# Fitting a nanobody to a thioesterase domain

How does a binder grip a surface where greasy and charged side chains lie side by side? The target here, a thioesterase domain-containing protein from Pseudomonadota, offers a site made mostly of β-strands, with valine, leucine and tryptophan set among glutamates and arginines. Covering the nonpolar groups is generally favorable, but a charge stripped of its water needs a new partner.

The target sequence: MTGDTSPQTLIQTLGQHRLVLMEGGRAVIEYMAGMHMCHSGGVVQGGFVTGWIDAAMAHAVMSSAGRDVAPMSLDVKVSFFAPARPGLVVAEGWIEKGGKSTCFTEGVLRDGQGNVLAKASSTIRLIPLAKVEAGSRAALA

The starting nanobody (VHH): QVQLQESGGGLVQAGGSLRLSCAASGSIDSSYLMGWYRQAPGKQREFVAISYGTTRYYAGSVKGRFTISRDNAKNTVYLQMNSLEPEDTAVYYCNVRRGYDSYWGQGTQVTVSA

Modelled complex:
Amino acid sequence: MTGDTSPQTLIQTLGQHRLVLMEGGRAVIEYMAGMHMCHSGGVVQGGFVTGWIDAAMAHAVMSSAGRDVAPMSLDVKVSFFAPARPGLVVAEGWIEKGGKSTCFTEGVLRDGQGNVLAKASSTIRLIPLAKVEAGSRAALA
Amino acid sequence: QVQLQESGGGLVQAGGSLRLSCAASGSIDSSYLMGWYRQAPGKQREFVAISYGTTRYYAGSVKGRFTISRDNAKNTVYLQMNSLEPEDTAVYYCNVRRGYDSYWGQGTQVTVSA
């Protein structure tokens, strides 16, 4: 009999421990990296590192944007400098250049001692929430 | 180029108070995160507190006893430490960062005797 896996939220899947700050075009999020995120060498898979910094950059945009928009990442580029390992890691994101509908963001991942593990950049588009609702209920003619 | 100078450490009995200061020189402004870390003997450096904008955030072990404050005009961050316990004994480090830039002070010793 196979075990059943309950659905997890994105926050739970990424191991979000605490939202430390989210204001002024900047966000800092603490994550607790677990063994389930690692390959056999005890090093966190790059996809989780990417997910952590991407979330921080998106939160940075949300810290400045109104609640009537949603951020949509158009790209994410990550440079990996050192391995991430189980334990506390801290992602920081910030708006490098903001615009009306497009934000250019940067991000960094640090370990619990403050050492840089990775850097990232992303282009984030702001999409009005009203447009999502209008487009989803198109009538059949 | 940012240089940090901590001060205010010393020896204090349990239950006492100390106030740490960290003055930053160079080109910093309100866009920098300023905060405190500490390292006890035989342990790794750990987060204590951070200040940015209106956000003041604390490690669980110091919340309610420590208060971080900041004077942006003087580029100085403070750590008021009340109700000190022997477990607070450590070298306290100032950290100032923005994005990829991160600067550390030399550290100031805090020793809390029983």

Residues are numbered sequentially along each chain, not by an antibody scheme. Each round makes one mutation in the reference, the best binder so far. All structures and outcomes come from a model's predictions of the interface, not from measurement.

## The CDR3 backbone and the CDR2 threonines

Round 1. The binder's G99, in CDR3, hydrogen bonds through its backbone to target R110. What happens when G99I gives it a branched, nonpolar side chain?

Result: Computed binding drops sharply, and the model cannot place the variant with confidence. Isoleucine may crowd the interface or resist a backbone shape that glycine allows. G99 stays.

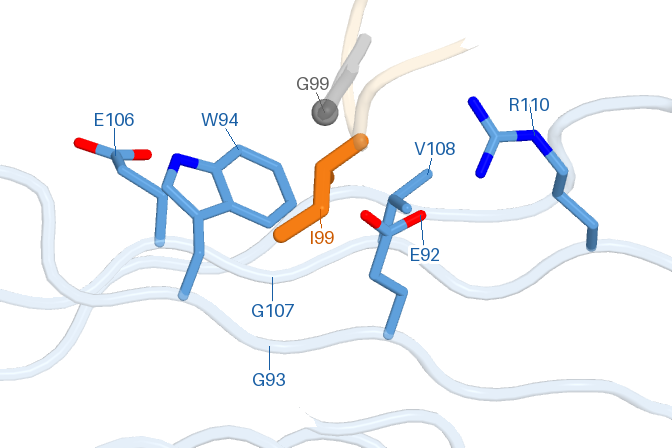
G99I laid onto the reference pose, with the old residue in gray, the new side chain in orange and target residues, including E92, W94 and R110, in blue. Only one of the repeated predictions is pictured each time, with dashes for its possible hydrogen bonds; the text counts only contacts that most of the models share.

Round 2. In CDR2, T55 rests against target L21 and hydrogen bonds to target E23 through both backbone and side chain. How does T55Y, with its hydroxyl on a large ring, compare?

Result: By the model, the variant is less likely to bind. No reliable structure emerges, but tyrosine probably holds its hydroxyl too far out to reach E23 as threonine does.

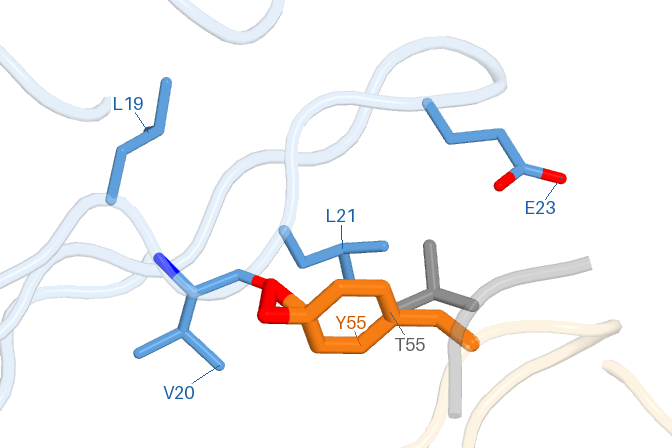
T55Y beside target L19, V20, L21 and E23.

Round 3. And if the same threonine, in contact with target L21 and E23, is trimmed to a methyl group by T55A?

Result: Computed binding goes down, leaving the pose uncertain. Alanine cannot make the side-chain hydrogen bond, so both substitutions suggest that a hydroxyl close to the backbone matters. T55 is kept.

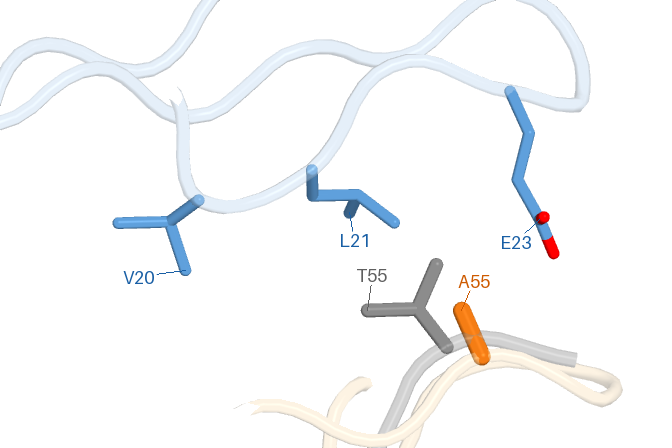
T55A with target V20, L21 and E23.

Round 4. The neighboring T54 also bonds to target E23 through backbone and side chain. What does T54N, which trades a hydroxyl for an amide, do?

Result: The model makes binding less likely and offers no dependable contacts. Asparagine can donate a hydrogen bond, but perhaps not at the distance and angle this carboxylate requires. T54 remains.

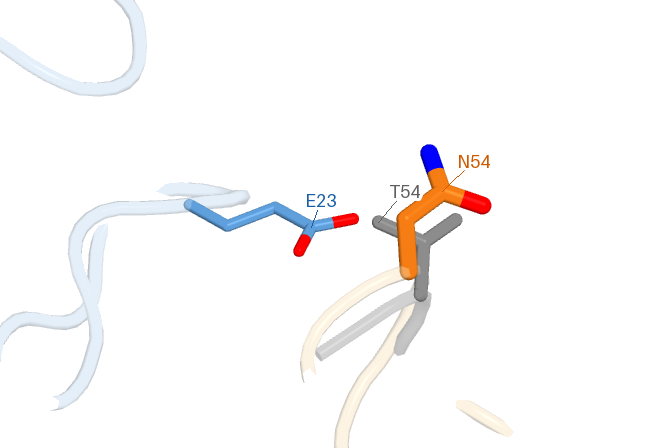
T54N next to target E23.

## Along CDR3

Round 5. Return to the binder's G99 and its backbone bond to target R110. What follows from G99S, a small, polar addition?

Result: Computed binding falls, and the complex is not confidently predicted. Since even serine carries a cost, the loop may depend on glycine's backbone freedom or on having no side chain here.

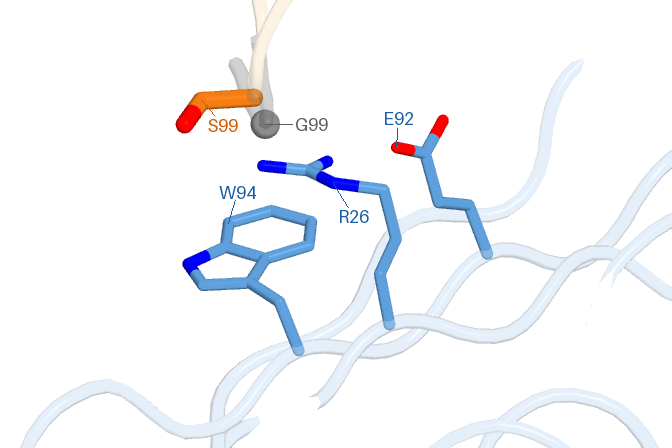
G99S with target R26, E92 and W94.

Round 6. Suppose G99F puts a flat aromatic ring on that same partner of target R110. Which way does the prediction move?

Result: The variant is less likely to bind, by the model. Target W94 might in principle welcome a ring, but there is no trustworthy pose to show such a contact. Losing glycine again seems the likely cost.

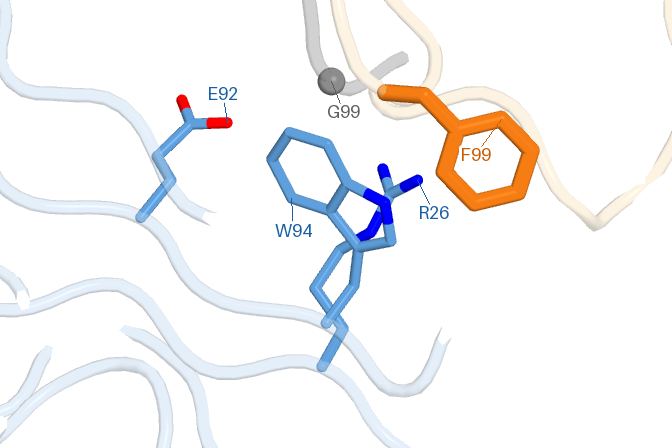
G99F near target R26, E92 and W94.

Round 7. Farther along the binder's loop, S102 only grazes target R110. What comes of placing a negative charge near that arginine with S102D?

Result: Computed binding goes down, so serine stays. With the pose unresolved, no salt bridge can be claimed. Aspartate may pay for shedding water without reaching a suitable partner.

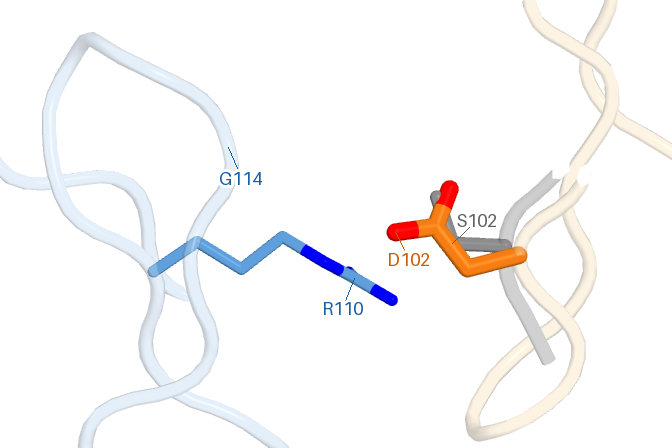
S102D with target R110 and G114.

Round 8. Leucine branches one carbon farther from the backbone than isoleucine. How does G99L fare in place of the glycine that bonds to target R110?

Result: The model finds binding far less likely and settles on no firm arrangement. All four replacements lose ground, which points to a need for glycine itself. The contacts do not explain why leucine and isoleucine cost more than the larger phenylalanine.

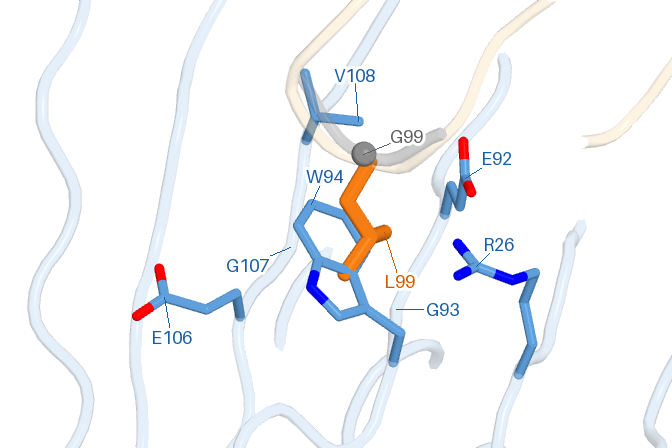
G99L laid onto the reference pose, with target residues including E92, W94, E106 and V108.

## CDR2 and the target's stretch from R18 to R26

Round 9. The binder's Y57 lies against target R18 and V20 and hydrogen bonds to R18. What is the effect of the purely nonpolar Y57I?

Result: Computed binding declines, and the new contacts cannot be read reliably. Isoleucine could suit valine, but it lacks the reach and hydroxyl that probably let tyrosine serve a mixed patch. The starting design is still the reference.

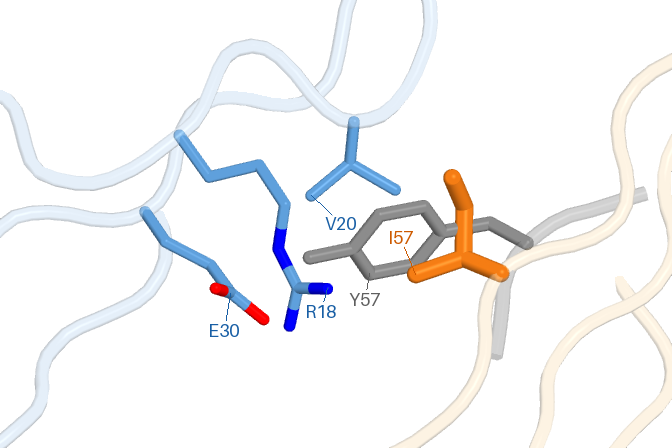
Y57I with target R18, V20 and E30.

Round 10. The binder's Y52 covers target L21, E23 and R26, which are nonpolar, acidic and basic in turn. How does this trio receive Y52R?

Result: By the model, binding is much less likely, with no clear docking position. Arginine could pair with E23, but it gives up the aromatic ring and may be repelled by R26. Y52 stays.

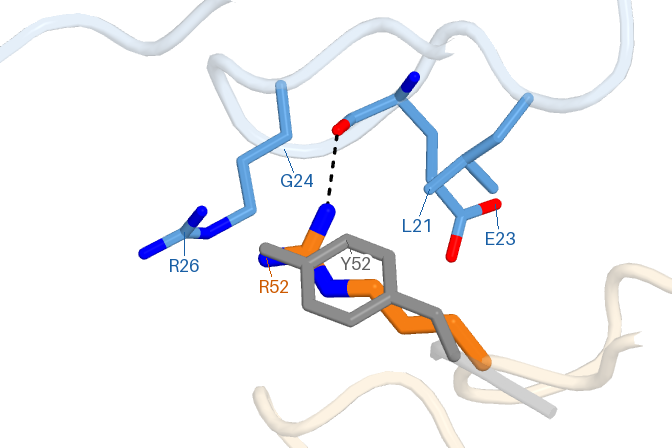
Y52R among target L21, E23, G24 and R26.

Round 11. Next door, the binder's G53 makes only glancing contact with target E23. What does an arginine do here, as G53R?

Result: Computed binding goes up, and G53R joins the reference. R53 lies against E23, while binder Y52 loses its contact with that glutamate. Elsewhere, binder R45 gains packing against target Q113, and binder Y100 against target E106. Added surface and complementary charge plausibly help, although no salt bridge to E23 is seen.

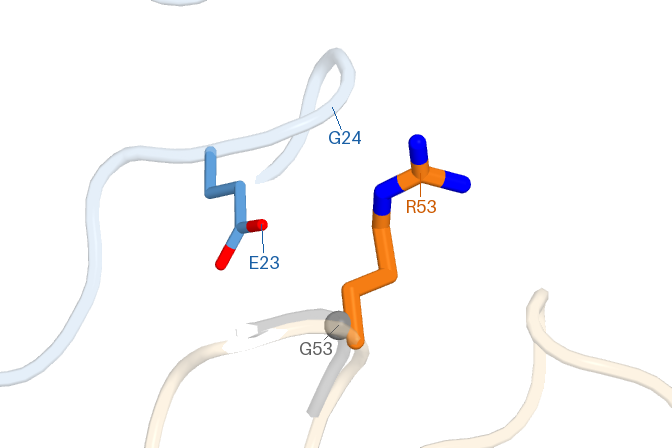
G53R with target E23 and G24.

Round 12. In the new reference, Y52 touches target L21 and R26 and hydrogen bonds to the backbone of target G24. What about Y52H, a smaller, more polar ring?

Result: Computed binding falls steeply, and the binder's placement becomes uncertain. Histidine probably cannot span the same contacts. Together with the arginine variant, this suggests that the site favors tyrosine's broad, neutral ring and distal hydroxyl, which the reference keeps.

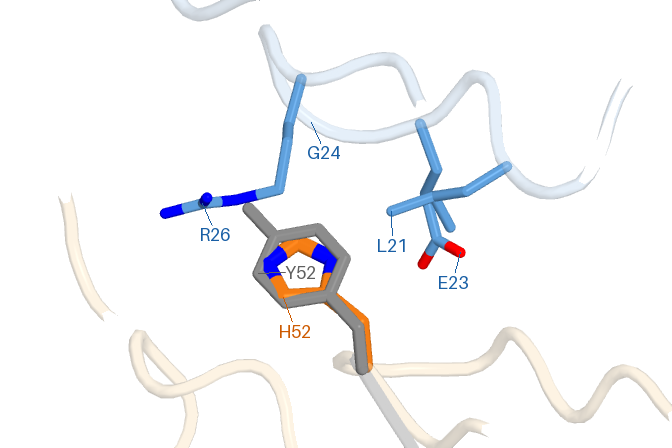
Y52H with target L21, E23, G24 and R26.

Round 13. The binder's T55 still meets target L21 and bonds to target E23. What happens when T55I keeps the branched shape but replaces the hydroxyl with hydrocarbon?

Result: The variant is far less likely to bind, by the model, and yields no credible pose. As with tyrosine and alanine, the likely loss is a well-placed hydroxyl for E23. Threonine stays.

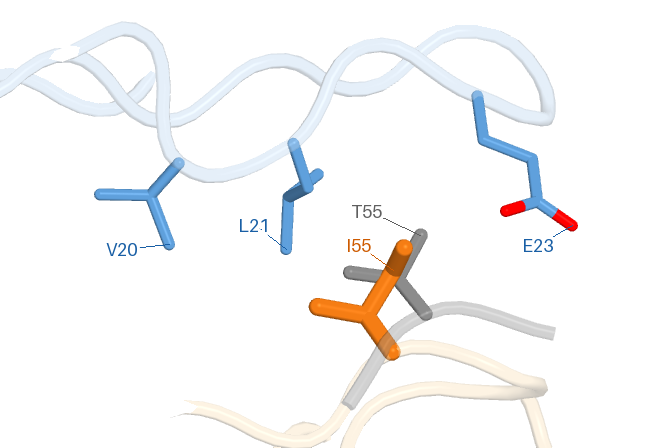
T55I beside target V20, L21 and E23.

## Around target V20 and G114

Round 14. The binder's I50 scarcely reaches target V20. What does I50L do, with the same atoms but a different branch point?

Result: Computed binding rises sharply, and I50L is carried forward with G53R. L50 now nestles against V20, and binder Y52 regains its contact with target E23. Since the two side chains are about equally greasy, shape is the likely cause: leucine may fit the valine better and let CDR2 settle.

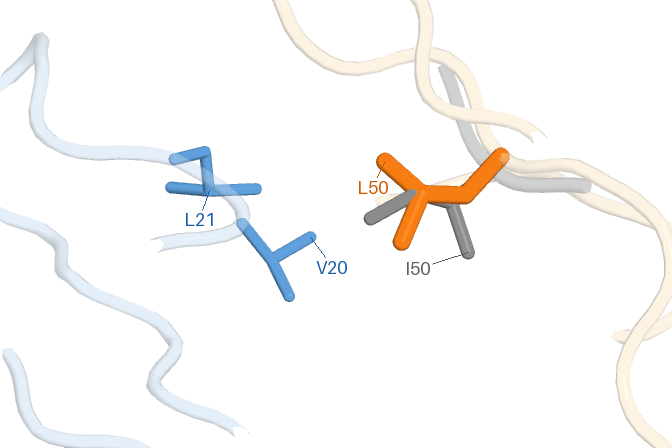
I50L with target V20 and L21.

Round 15. In this reference, the binder's S102 has no consistent contact with the target. How does the longer, neutral side chain of S102Q fare?

Result: The model makes binding more likely, and S102Q enters the reference. Q102 hydrogen bonds to the backbone of target G114. Glutamine has more reach than serine or aspartate, which may explain the gain, although aspartate was tried in an earlier reference.

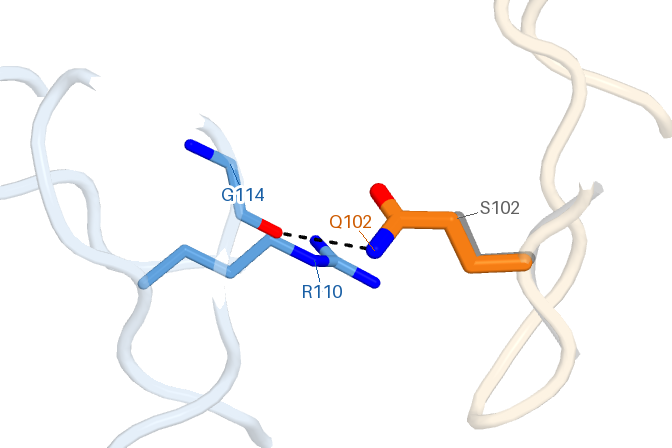
S102Q with target R110 and G114.

Round 16. The binder's L50 sits against target V20. What happens when L50F enlarges it to an aromatic ring?

Result: Computed binding goes down, and leucine is kept. F50 touches both V20 and L21 of the target, and binder Y57 gains a hydrogen bond to target R18, so the contacts do not explain the loss. The rigid ring may simply fit less comfortably.

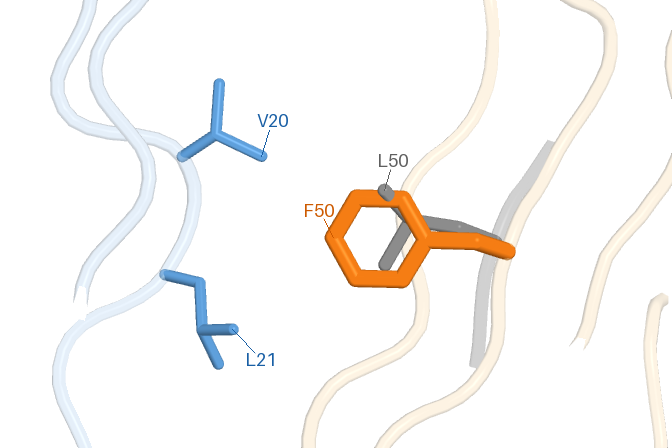
L50F with target V20 and L21.

## The whole interface

The best design carries I50L, G53R and S102Q, and by the model it is far more likely to bind than the starting nanobody. Its interface is predicted with confidence.

The final sequence: QVQLQESGGGLVQAGGSLRLSCAASGSIDSSYLMGWYRQAPGKQREFVALSYRTTRYYAGSVKGRFTISRDNAKNTVYLQMNSLEPEDTAVYYCNVRRGYDQYWGQGTQVTVSA

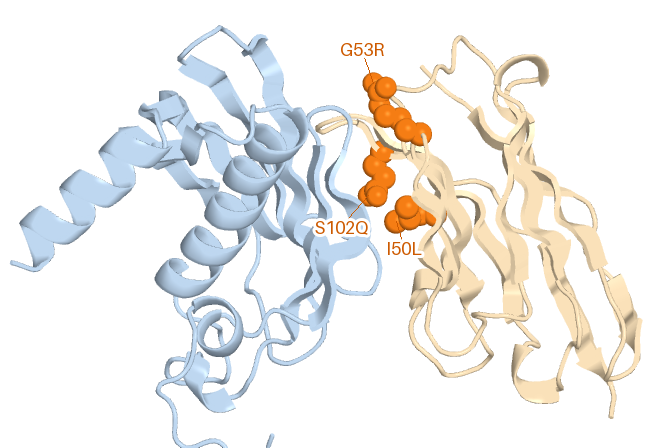
The final complex, with the target in pale blue, the binder in pale orange and the side chains changed by I50L, G53R and S102Q as orange spheres.

What, then, does this target want? The predictions favor a CDR2 that surrounds target E23, with hydrogen bonds from threonines at 54 and 55 and packing from tyrosine at 52 and arginine at 53. They favor leucine at 50 against target V20, and tyrosine at 57, which in the final design covers target R18, V20 and E30 and hydrogen bonds to E30.

In CDR3, they favor glycine at 99 and glutamine at 102, long enough to reach the backbone of target G114. Binder R97 forms a salt bridge with target E92, binder Y100 lies across target W94, E106, V108 and K119, and framework residues Y37, Q44 and R45 meet target Q113. These five positions are never mutated, so their preferences remain untested.

The predictions argue against adding a side chain at binder position 99, moving or removing the hydroxyls at 54 and 55, and giving up the tyrosines at 52 and 57. They also disfavor aspartate at 102 and phenylalanine in place of leucine at 50, where fit appears to matter more than added contact.